Biochemist: The target is a DUF6314 domain-containing protein from Streptomyces: MTRAERGGARTEAGTMGEYWPVPDALAYLAGRWRVERSVRDLTTGDEGVFTGMTDFGPLEGGGLLHHESGTFEWRGTGRPAERTLRFLPGTAPGGADVRFADGRPFHDLDLTLGRYVADHPCSADLYRGEFTVRDADHWRTVWRVGGPAKDLVLTTDYTRCPDGPGGPGGPGGPGGSGGPAGPDGSATRAAPGAGAD

The starting nanobody, numbered sequentially rather than by an antibody scheme, is: QVQLVESGGGMVQPGGSLRLSCAASGFTVNALFMSWVRRAPGKGPEWVSTIIPFSPMTSYADSVKGRFTISRDNAKNTLYLQMNSLKPEDTALYYCARDTTSDDPSGYDHWGQGTQVTVSS

This is the structural model for those sequences.
């Protein structure tokens, strides 16, 4: 029996794939990732590309601070860009409660099947995010933002950095436990699927 | 008809804070790149910050990074600029602008009338 038959609710659209189950989302995400994100405006056909880095470092009291920075290019004009989110321990085991930098709710996350769909209603707009995990070092998001004036698709590929600063778990030391006084990065299975810790 | 109306400027001492607002009508602020641009006395326009459509990515000029925060409230169709640790060199007329990829050489197709910020001891 393949992992997809046991662990996944369904195969990902159009792939023969198996998802990579992640029992502990925070442990998997902890650390530093290279980011490539395409932004496509389905109304105009315009496209943009963000390239940069995401760090998931430990938060005081549990969870991870997601800080992403890089360059966003839109129609030939590049600008530095950044984003901060808070990934807190979720109510379900191994899940996360994702919040904006100011603490307002954004969405939940459960990667135990290696795939998840999240929704975030925002006024007249609906944000829908599909999360897929390919292996220990690669995951993807596809966000669709639909509303009265725009129809955007954001596809982001994350690749784990092999030489993360300060060791596994990202800036300021290892993360992946429920606490921002993050556990020792030498902890076994700190990054699910990577296993080597 | 597209309109942008800035408010919240004023006089403040160095180290102080102000929050600028930009009320938009005729379009949705969430649907487009929105920017703050400032014009100091005797100077040309200087880009300050941009908010990008998505949950959200933001961009800042080096001179304001860490001190200014751009945000928007989609329910009120309003863009904000929170300015902290203000310095005399932040004195300027502040505009919000709809940032477009059209043929406009400036990259902005609509401007508000501006709100004055004066930082002096």
């Amino acid at each position: 029996m393949t992992r997809a038959e046991r662990g996944g609710a369904r195969t990902e659209a159009g792939t023969m794939g198996e998802y990579w189950p992640v029992p502990d989302a925070l442990a998997y995400l902890a650390g530093r990732w290279r980011v490539e994100r395409s932004v496509r405006d389905l109304t105009t056909g315009d496209e943009g590309v963000f390239t940069g880095m995401t760090d998931f470092g430990p938060l005081e009291g549990g969870g991870l601070l997601h800080h992403e920075s890089g360059t966003f290019e839109w129609r030939g004009t590049g600008r530095p860009a950044e984003r901060t989110l808070r990934f807190l321990p979720g109510t379900a085991p191994g899940g996360a409660d994702v919040r904006f930098a100011d603490g307002r709710p954004f969405h939940d996350l459960d990667l135990t099947l290696g795939r998840y769909v999240a929704d975030h209603p925002c006024s007249a707009d609906l944000y829908r995010g599909e999360f897929t995990v390919r292996d220990a070092d690669h995951w993807r998001t596809v966000w669709r933002v639909g509303g009265p004036a725009k129809d955007l698709v954001l596809t982001t590929d994350y690749t784990r950095c092999p030489d993360g600063p300060g060791g596994p778990g990202g800036p300021g030391g290892p993360g992946g436990s429920g606490g921002p006084a993050g556990p020792d990065g030498s902890a076994t299975r700190a990054a699910p699927g990577a296993g080597a810790d | 008809q597209v309109q942008l109306v800035e408010s919240g400027g004023g006089m403040v001492q160095p180290g102080g804070s102000l929050r600028l607002s930009c009320a938009a009508s005729g379009f949705t602020v969430n649907a487009l790149f929105m920017s703050w641009v400032r014009r100091a006395p005797g100077k040309g326009p200087e880009w300050v910050s941009t908010i990008i459509p998505f949950s959200p990515m933001t961009s800042y000029a080096d001179s304001v990074k860490g001190r200014f925060t751009i945000s928007r409230d989609n329910a009120k169709n309003t863009l904000y600029l929170q300015m902290n640790s203000l310095k005399p060199e932040d004195t300027a007329l502040y505009y919000c602008a709809r940032d477009t990829t059209s043929d406009d050489p400036s990259g902005y197709d609509h401007w508000g009338q501006g709100t004055q910020v004066t930082v002096s001891s």

Where does it sit?

Structural biologist: Mostly on the target's strands. Its CDR2 lies among hydrophobic target residues such as F50, F72 and L152, while CDR1 meets the target near K150 and CDR3 near W74. All the structures and binding changes we discuss are computed predictions, not measurements.

Biochemist: Binder S59, in CDR2, hydrogen-bonds to the backbone of target P80. If the starting design acquires S59W, which way would binding move?

Structural biologist: Downward, the model predicts. It cannot place this design reliably, but tryptophan removes the hydroxyl and may be too bulky so near the target's backbone. The start remains the current lead.

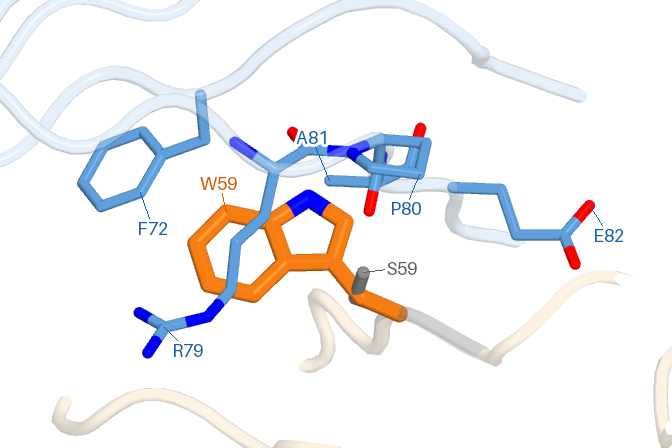
S59W laid onto the earlier pose, with the old side chain gray, the new one orange and target R79, P80 and A81 blue. The close-ups each come from a single predicted structure, whose polar contacts are dashed; the description keeps to bonds found in a majority of the models.

Biochemist: Binder I52, also in CDR2, rests against target F72. If I introduce I52E, does binding go down?

Structural biologist: Yes, it is predicted to drop. No dependable pose emerges, though burying a charge against a phenyl ring is probably costly.

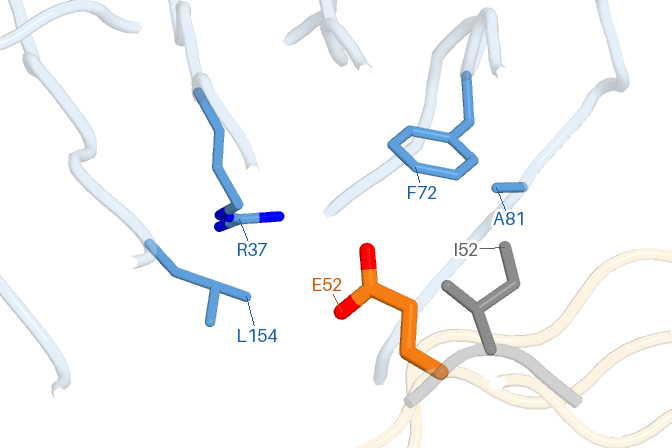
I52E with target R37, F72, A81 and L154.

Biochemist: Back to binder S59 and its bond to target P80. In the model, does S59F tighten or loosen the complex?

Structural biologist: It loosens the modelled complex and leaves the placement uncertain. Both aromatic replacements lose ground, suggesting that a small hydrogen-bond donor suits this spot.

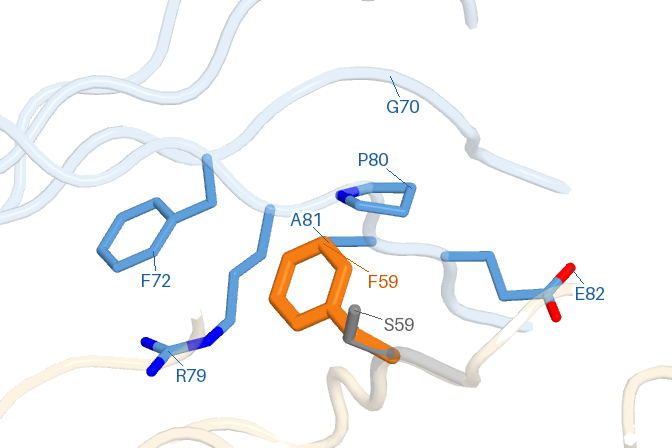
S59F laid onto the earlier pose, with target F72, R79 and P80.

Biochemist: Binder T50, in CDR2, only grazes target R79. Does T50D make this a weaker binder?

Structural biologist: Yes, weaker in the prediction. An acid near arginine looks attractive, but there is no trustworthy structure to explain the result. Perhaps aspartate sheds its water without gaining a well-aligned partner.

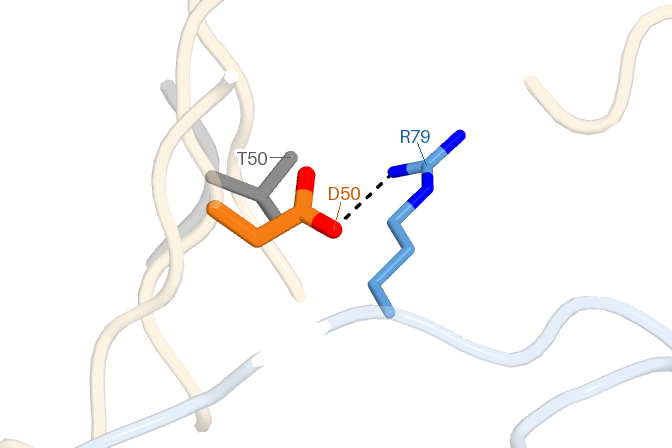
T50D with target R79.

Biochemist: In CDR3, binder T101 touches target W74 and makes a backbone hydrogen bond to target R75. In what direction, if any, would T101D move binding?

Structural biologist: Predicted binding stays about where it is. The binder shifts, and D101 lies against target R75 in a salt bridge. That seems merely to replace the old contacts, so the current lead keeps threonine.

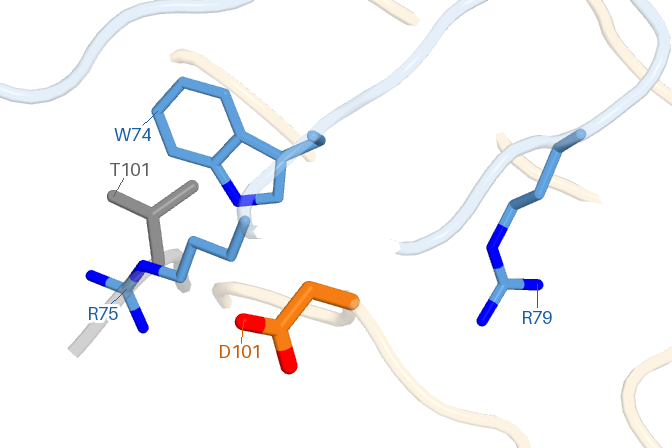
T101D with target W74, R75 and R79, the old binder laid onto the new pose.

Biochemist: Binder A31, in CDR1, sits against target A149 and K150. Supposing the current lead acquires A31D, where does binding go?

Structural biologist: Downward, by the model's estimate. The pose is unresolved, but a nearby lysine may not repay the cost of fitting a larger, charged group here.

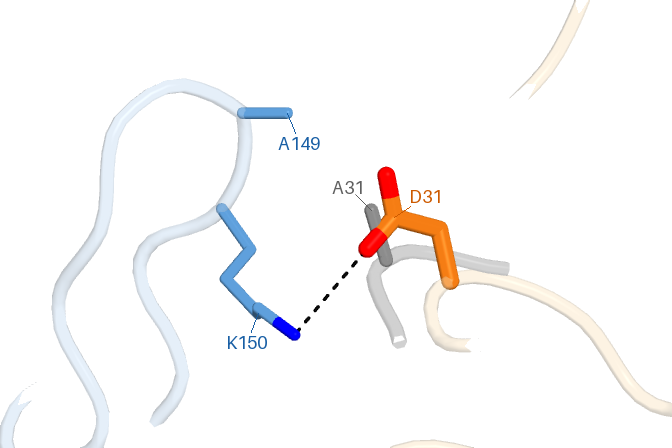
A31D with target A149 and K150.

Biochemist: Binder T58, in CDR2, hydrogen-bonds to target E82, backbone to backbone. If I introduce T58S, does binding fall?

Structural biologist: Yes, it is expected to fall, with no clear pose. Serine could make the same bond, so the contact alone doesn't explain this. Threonine's branched side chain may help hold the backbone extended.

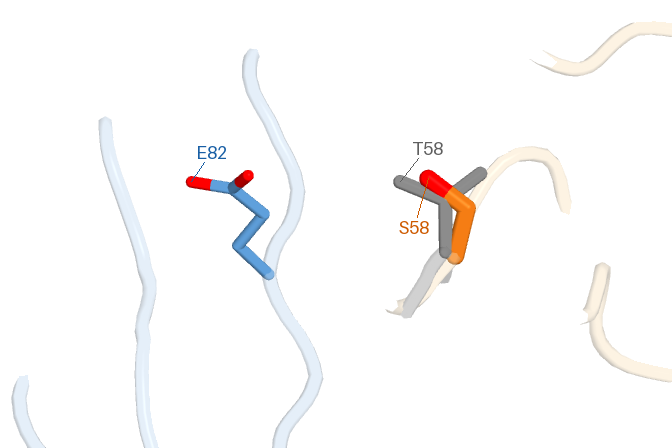
T58S laid onto the earlier pose, with target E82.

Biochemist: What about A31Y, at the binder alanine beside target A149 and K150? Does the modelled complex tighten or loosen?

Structural biologist: The modelled complex loosens, and its geometry is uncertain. Tyrosine and aspartate differ chemically but both outsize alanine, so I suspect limited room.

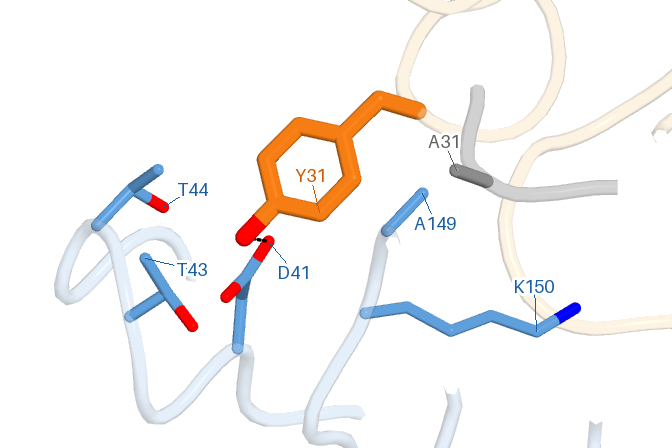
A31Y with target D41, A149 and K150.

Biochemist: Binder M57, in CDR2, lies against target F50 and A81. Does M57I weaken the binder?

Structural biologist: Yes, predicted binding is weaker, and the new contacts cannot be assigned. Both residues are hydrophobic, so shape probably matters: flexible methionine may reach where branched isoleucine cannot.

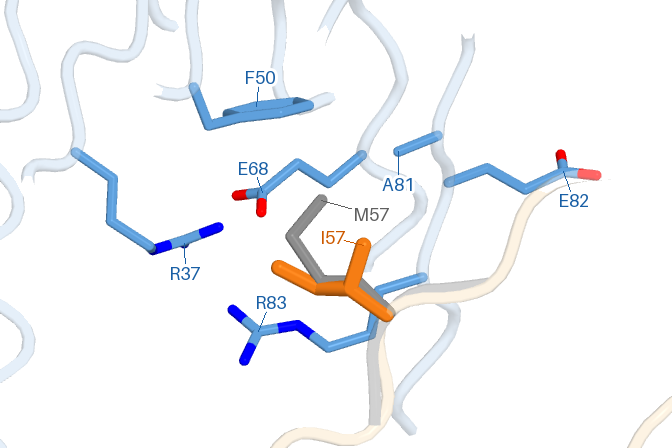
M57I laid onto the earlier pose, with target F50, A81 and R83.

Biochemist: Binder F54, in CDR2, contacts target W143 and L154. Which way, if any, would F54W move binding?

Structural biologist: It stays roughly level in the model. In a shifted pose, W54 meets target V39, F72, W74, L152 and L154. However, target K150 loses its contact with binder A31 and lies near binder R72, another positive charge. These effects may cancel, and the current lead keeps phenylalanine.

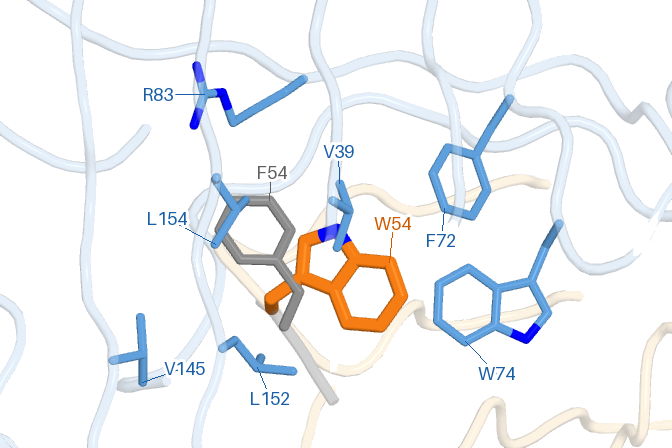
F54W with target V39, F72, W74, L152 and L154.

Biochemist: Return to binder T58, paired with the backbone of target E82. If the current lead acquires T58E, which way would binding move?

Structural biologist: Downward is the prediction, without a reliable pose. Repulsion from target E82 could contribute, but neutral serine also does worse, so losing threonine's branching is the likelier shared cause.

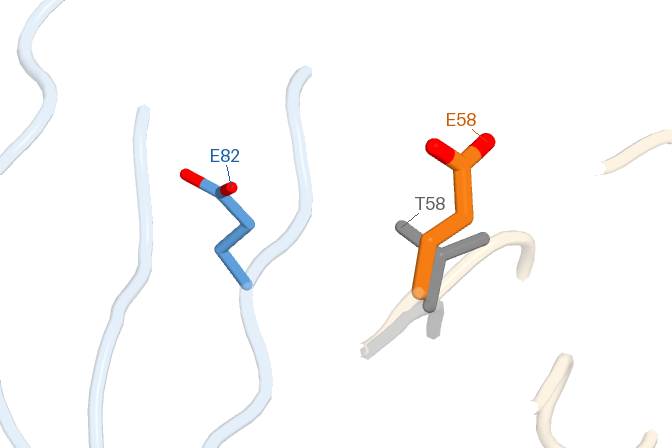
T58E with target E82.

Biochemist: Binder P56, in CDR2, touches target F100. So if I introduce P56F, does binding go down?

Structural biologist: No, predicted binding rises sharply, and this design becomes the current lead. F56 reaches target F100, F106 and Y127, probably filling an aromatic patch that proline leaves open. The pose also shifts: binder F54 trades target W143 and L154 for V39, F72 and W74, and binder A31 leaves target K150.

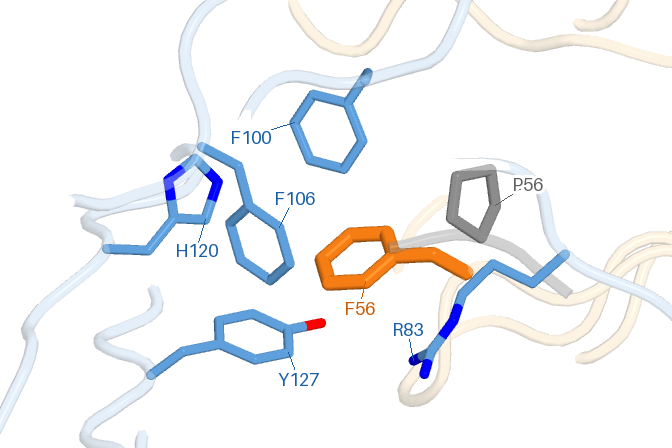
P56F with target F100, F106 and Y127, the old binder laid onto the new pose.

Biochemist: With P56F carried forward, binder F54 nestles among target V39, F72, W74 and L152. Does F54Q tighten or loosen the computed complex?

Structural biologist: It loosens the computed complex. The binder moves, and Q54 retains only target L152. Since tryptophan is tolerated in the earlier design, this hydrophobic patch appears to prefer an aromatic ring to a polar amide.

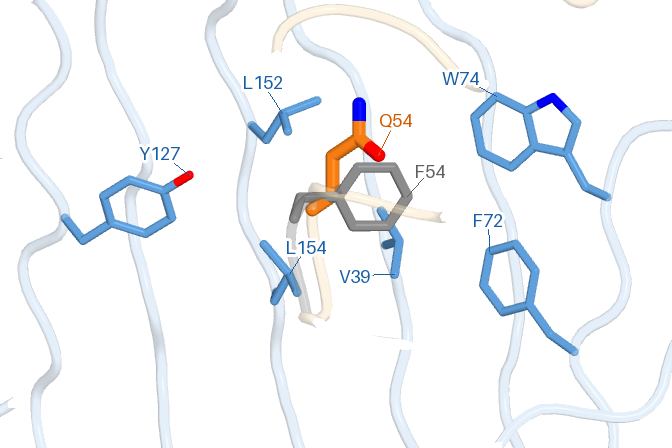
F54Q with target V39, F72, W74 and L152.

Biochemist: Binder Y108, in CDR3, has no persistent contact with the target. Does Y108F make a weaker binder?

Structural biologist: No, predicted binding is about the same. F108 makes no lasting contact either, so the hydroxyl seems dispensable. The pose shifts and binder T101 loses its backbone bond to target R75, at little apparent cost. The current lead keeps tyrosine.

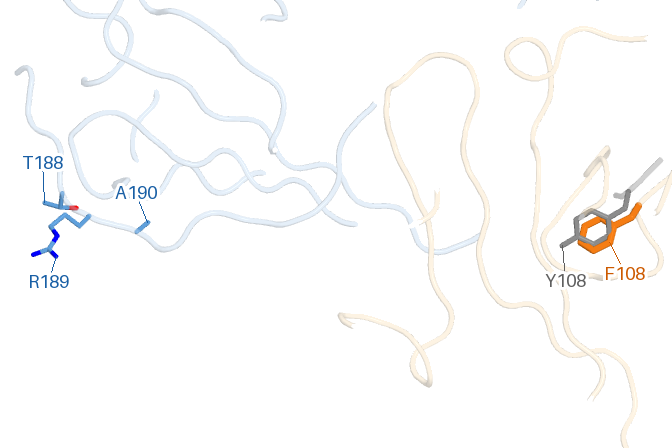
Y108F with target T188, R189 and A190.

Biochemist: Binder F33, in CDR1, leans on target F72 and W74. In what direction, if any, would F33Y move binding?

Structural biologist: Steeply downward in the prediction. Y33 only skims those rings in the altered pose, and binder T101 loses its bond to target R75. The added hydroxyl probably lacks room or a polar partner, disrupting the aromatic packing.

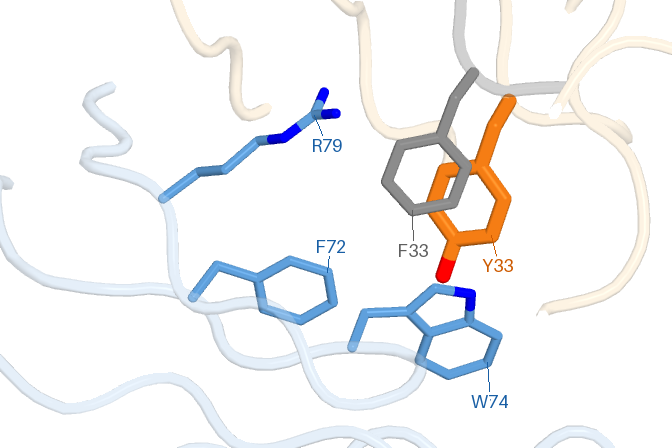
F33Y with target F72, W74 and R79.

Biochemist: Binder S106, in CDR3, doesn't consistently touch the target. Were the current lead to acquire S106N, where would binding go?

Structural biologist: Downward, according to the model. N106 finds no stable partner, the pose shifts, and the bond from binder T101 to target R75 disappears. Y108F loses that bond too without a penalty, so the contacts leave this decline unexplained.

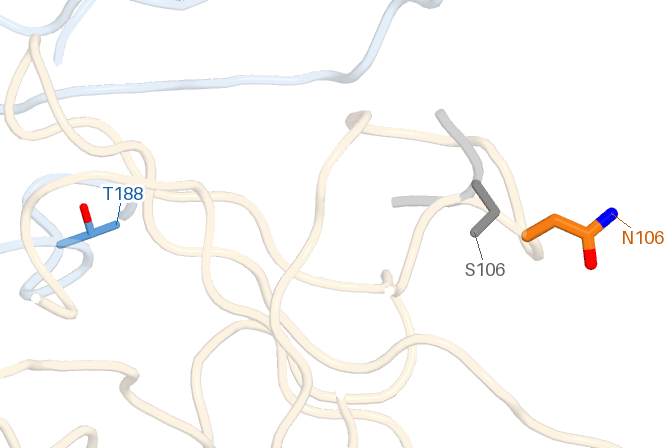
S106N with target T188.

Biochemist: Binder F56 sits against target F100, F106 and Y127. If I introduce F56S, does binding drop?

Structural biologist: Yes, it is predicted to drop a long way, with no convincing pose. Serine, like proline, presumably offers too little surface to cover that aromatic patch.

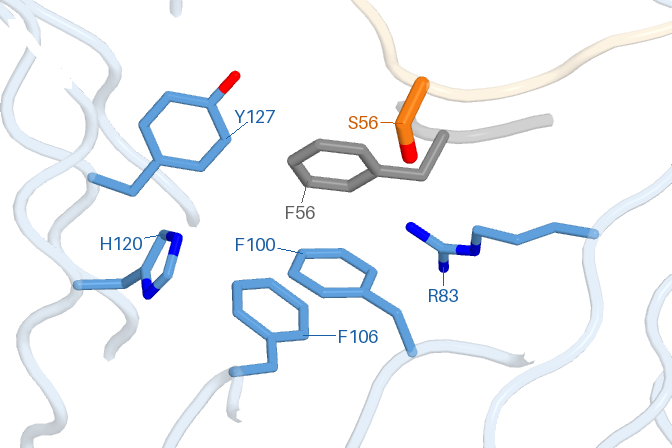
F56S with target F100, F106 and Y127.

Biochemist: In the current lead, CDR2 residue P53 makes a backbone hydrogen bond to target Y127. Does P53S tighten or loosen the modelled complex?

Structural biologist: It tightens the modelled complex greatly, making this the current lead. S53 keeps the backbone bond and adds a hydrogen bond to target K150. As the pose adjusts, binder L32 gains contact with target K150 and L152, and binder W47 with target R79, while binder F54 leaves target W74. The new hydroxyl probably helps, and freedom from proline's ring may let the loop settle better.

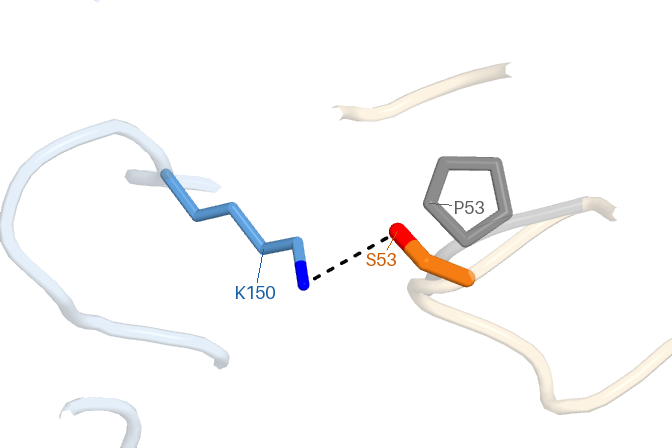
P53S with target K150.

Biochemist: Which design ranks best overall?

Structural biologist: The one carrying P53S and P56F, predicted to bind far better than the start and modelled in a confident pose: QVQLVESGGGMVQPGGSLRLSCAASGFTVNALFMSWVRRAPGKGPEWVSTIISFSFMTSYADSVKGRFTISRDNAKNTLYLQMNSLKPEDTALYYCARDTTSDDPSGYDHWGQGTQVTVSS

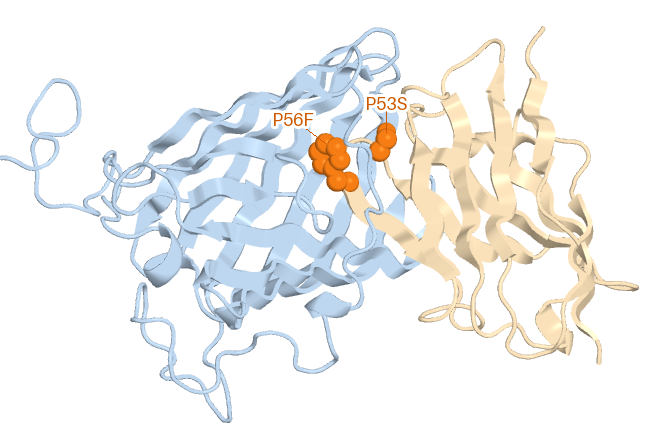
The whole final complex, with the target pale blue, the binder pale orange and the side chains from P53S and P56F as orange spheres.

Biochemist: So what does this target want from a binder?

Structural biologist: The predictions favor an interface carried by CDR2, with aromatic rings on the target's hydrophobic patches. That means phenylalanine at binder position 56 against target F100, F106 and Y127, and an aromatic at binder position 54 against target V39, F72 and L152. In CDR1, binder F33 suits target F72 and W74 much better than tyrosine does. Binder I52 and the flexible M57 supply further hydrophobic contact.

Around that core, they favor small hydroxyl-bearing residues: binder S53 bonding to target K150, binder T50 to target R79, and binder S59 to the backbone of target P80. Threonine is preferred at binder position 58, where the backbone pairs with target E82.

On the binder, they argue against enlarging A31 or S59, putting acids at 31, 50, 52 or 58, branching the side chain at 57, or exchanging the rings at 54 and 56 for polar groups. None of the CDR3 replacements improves predicted binding, even the one that adds a salt bridge.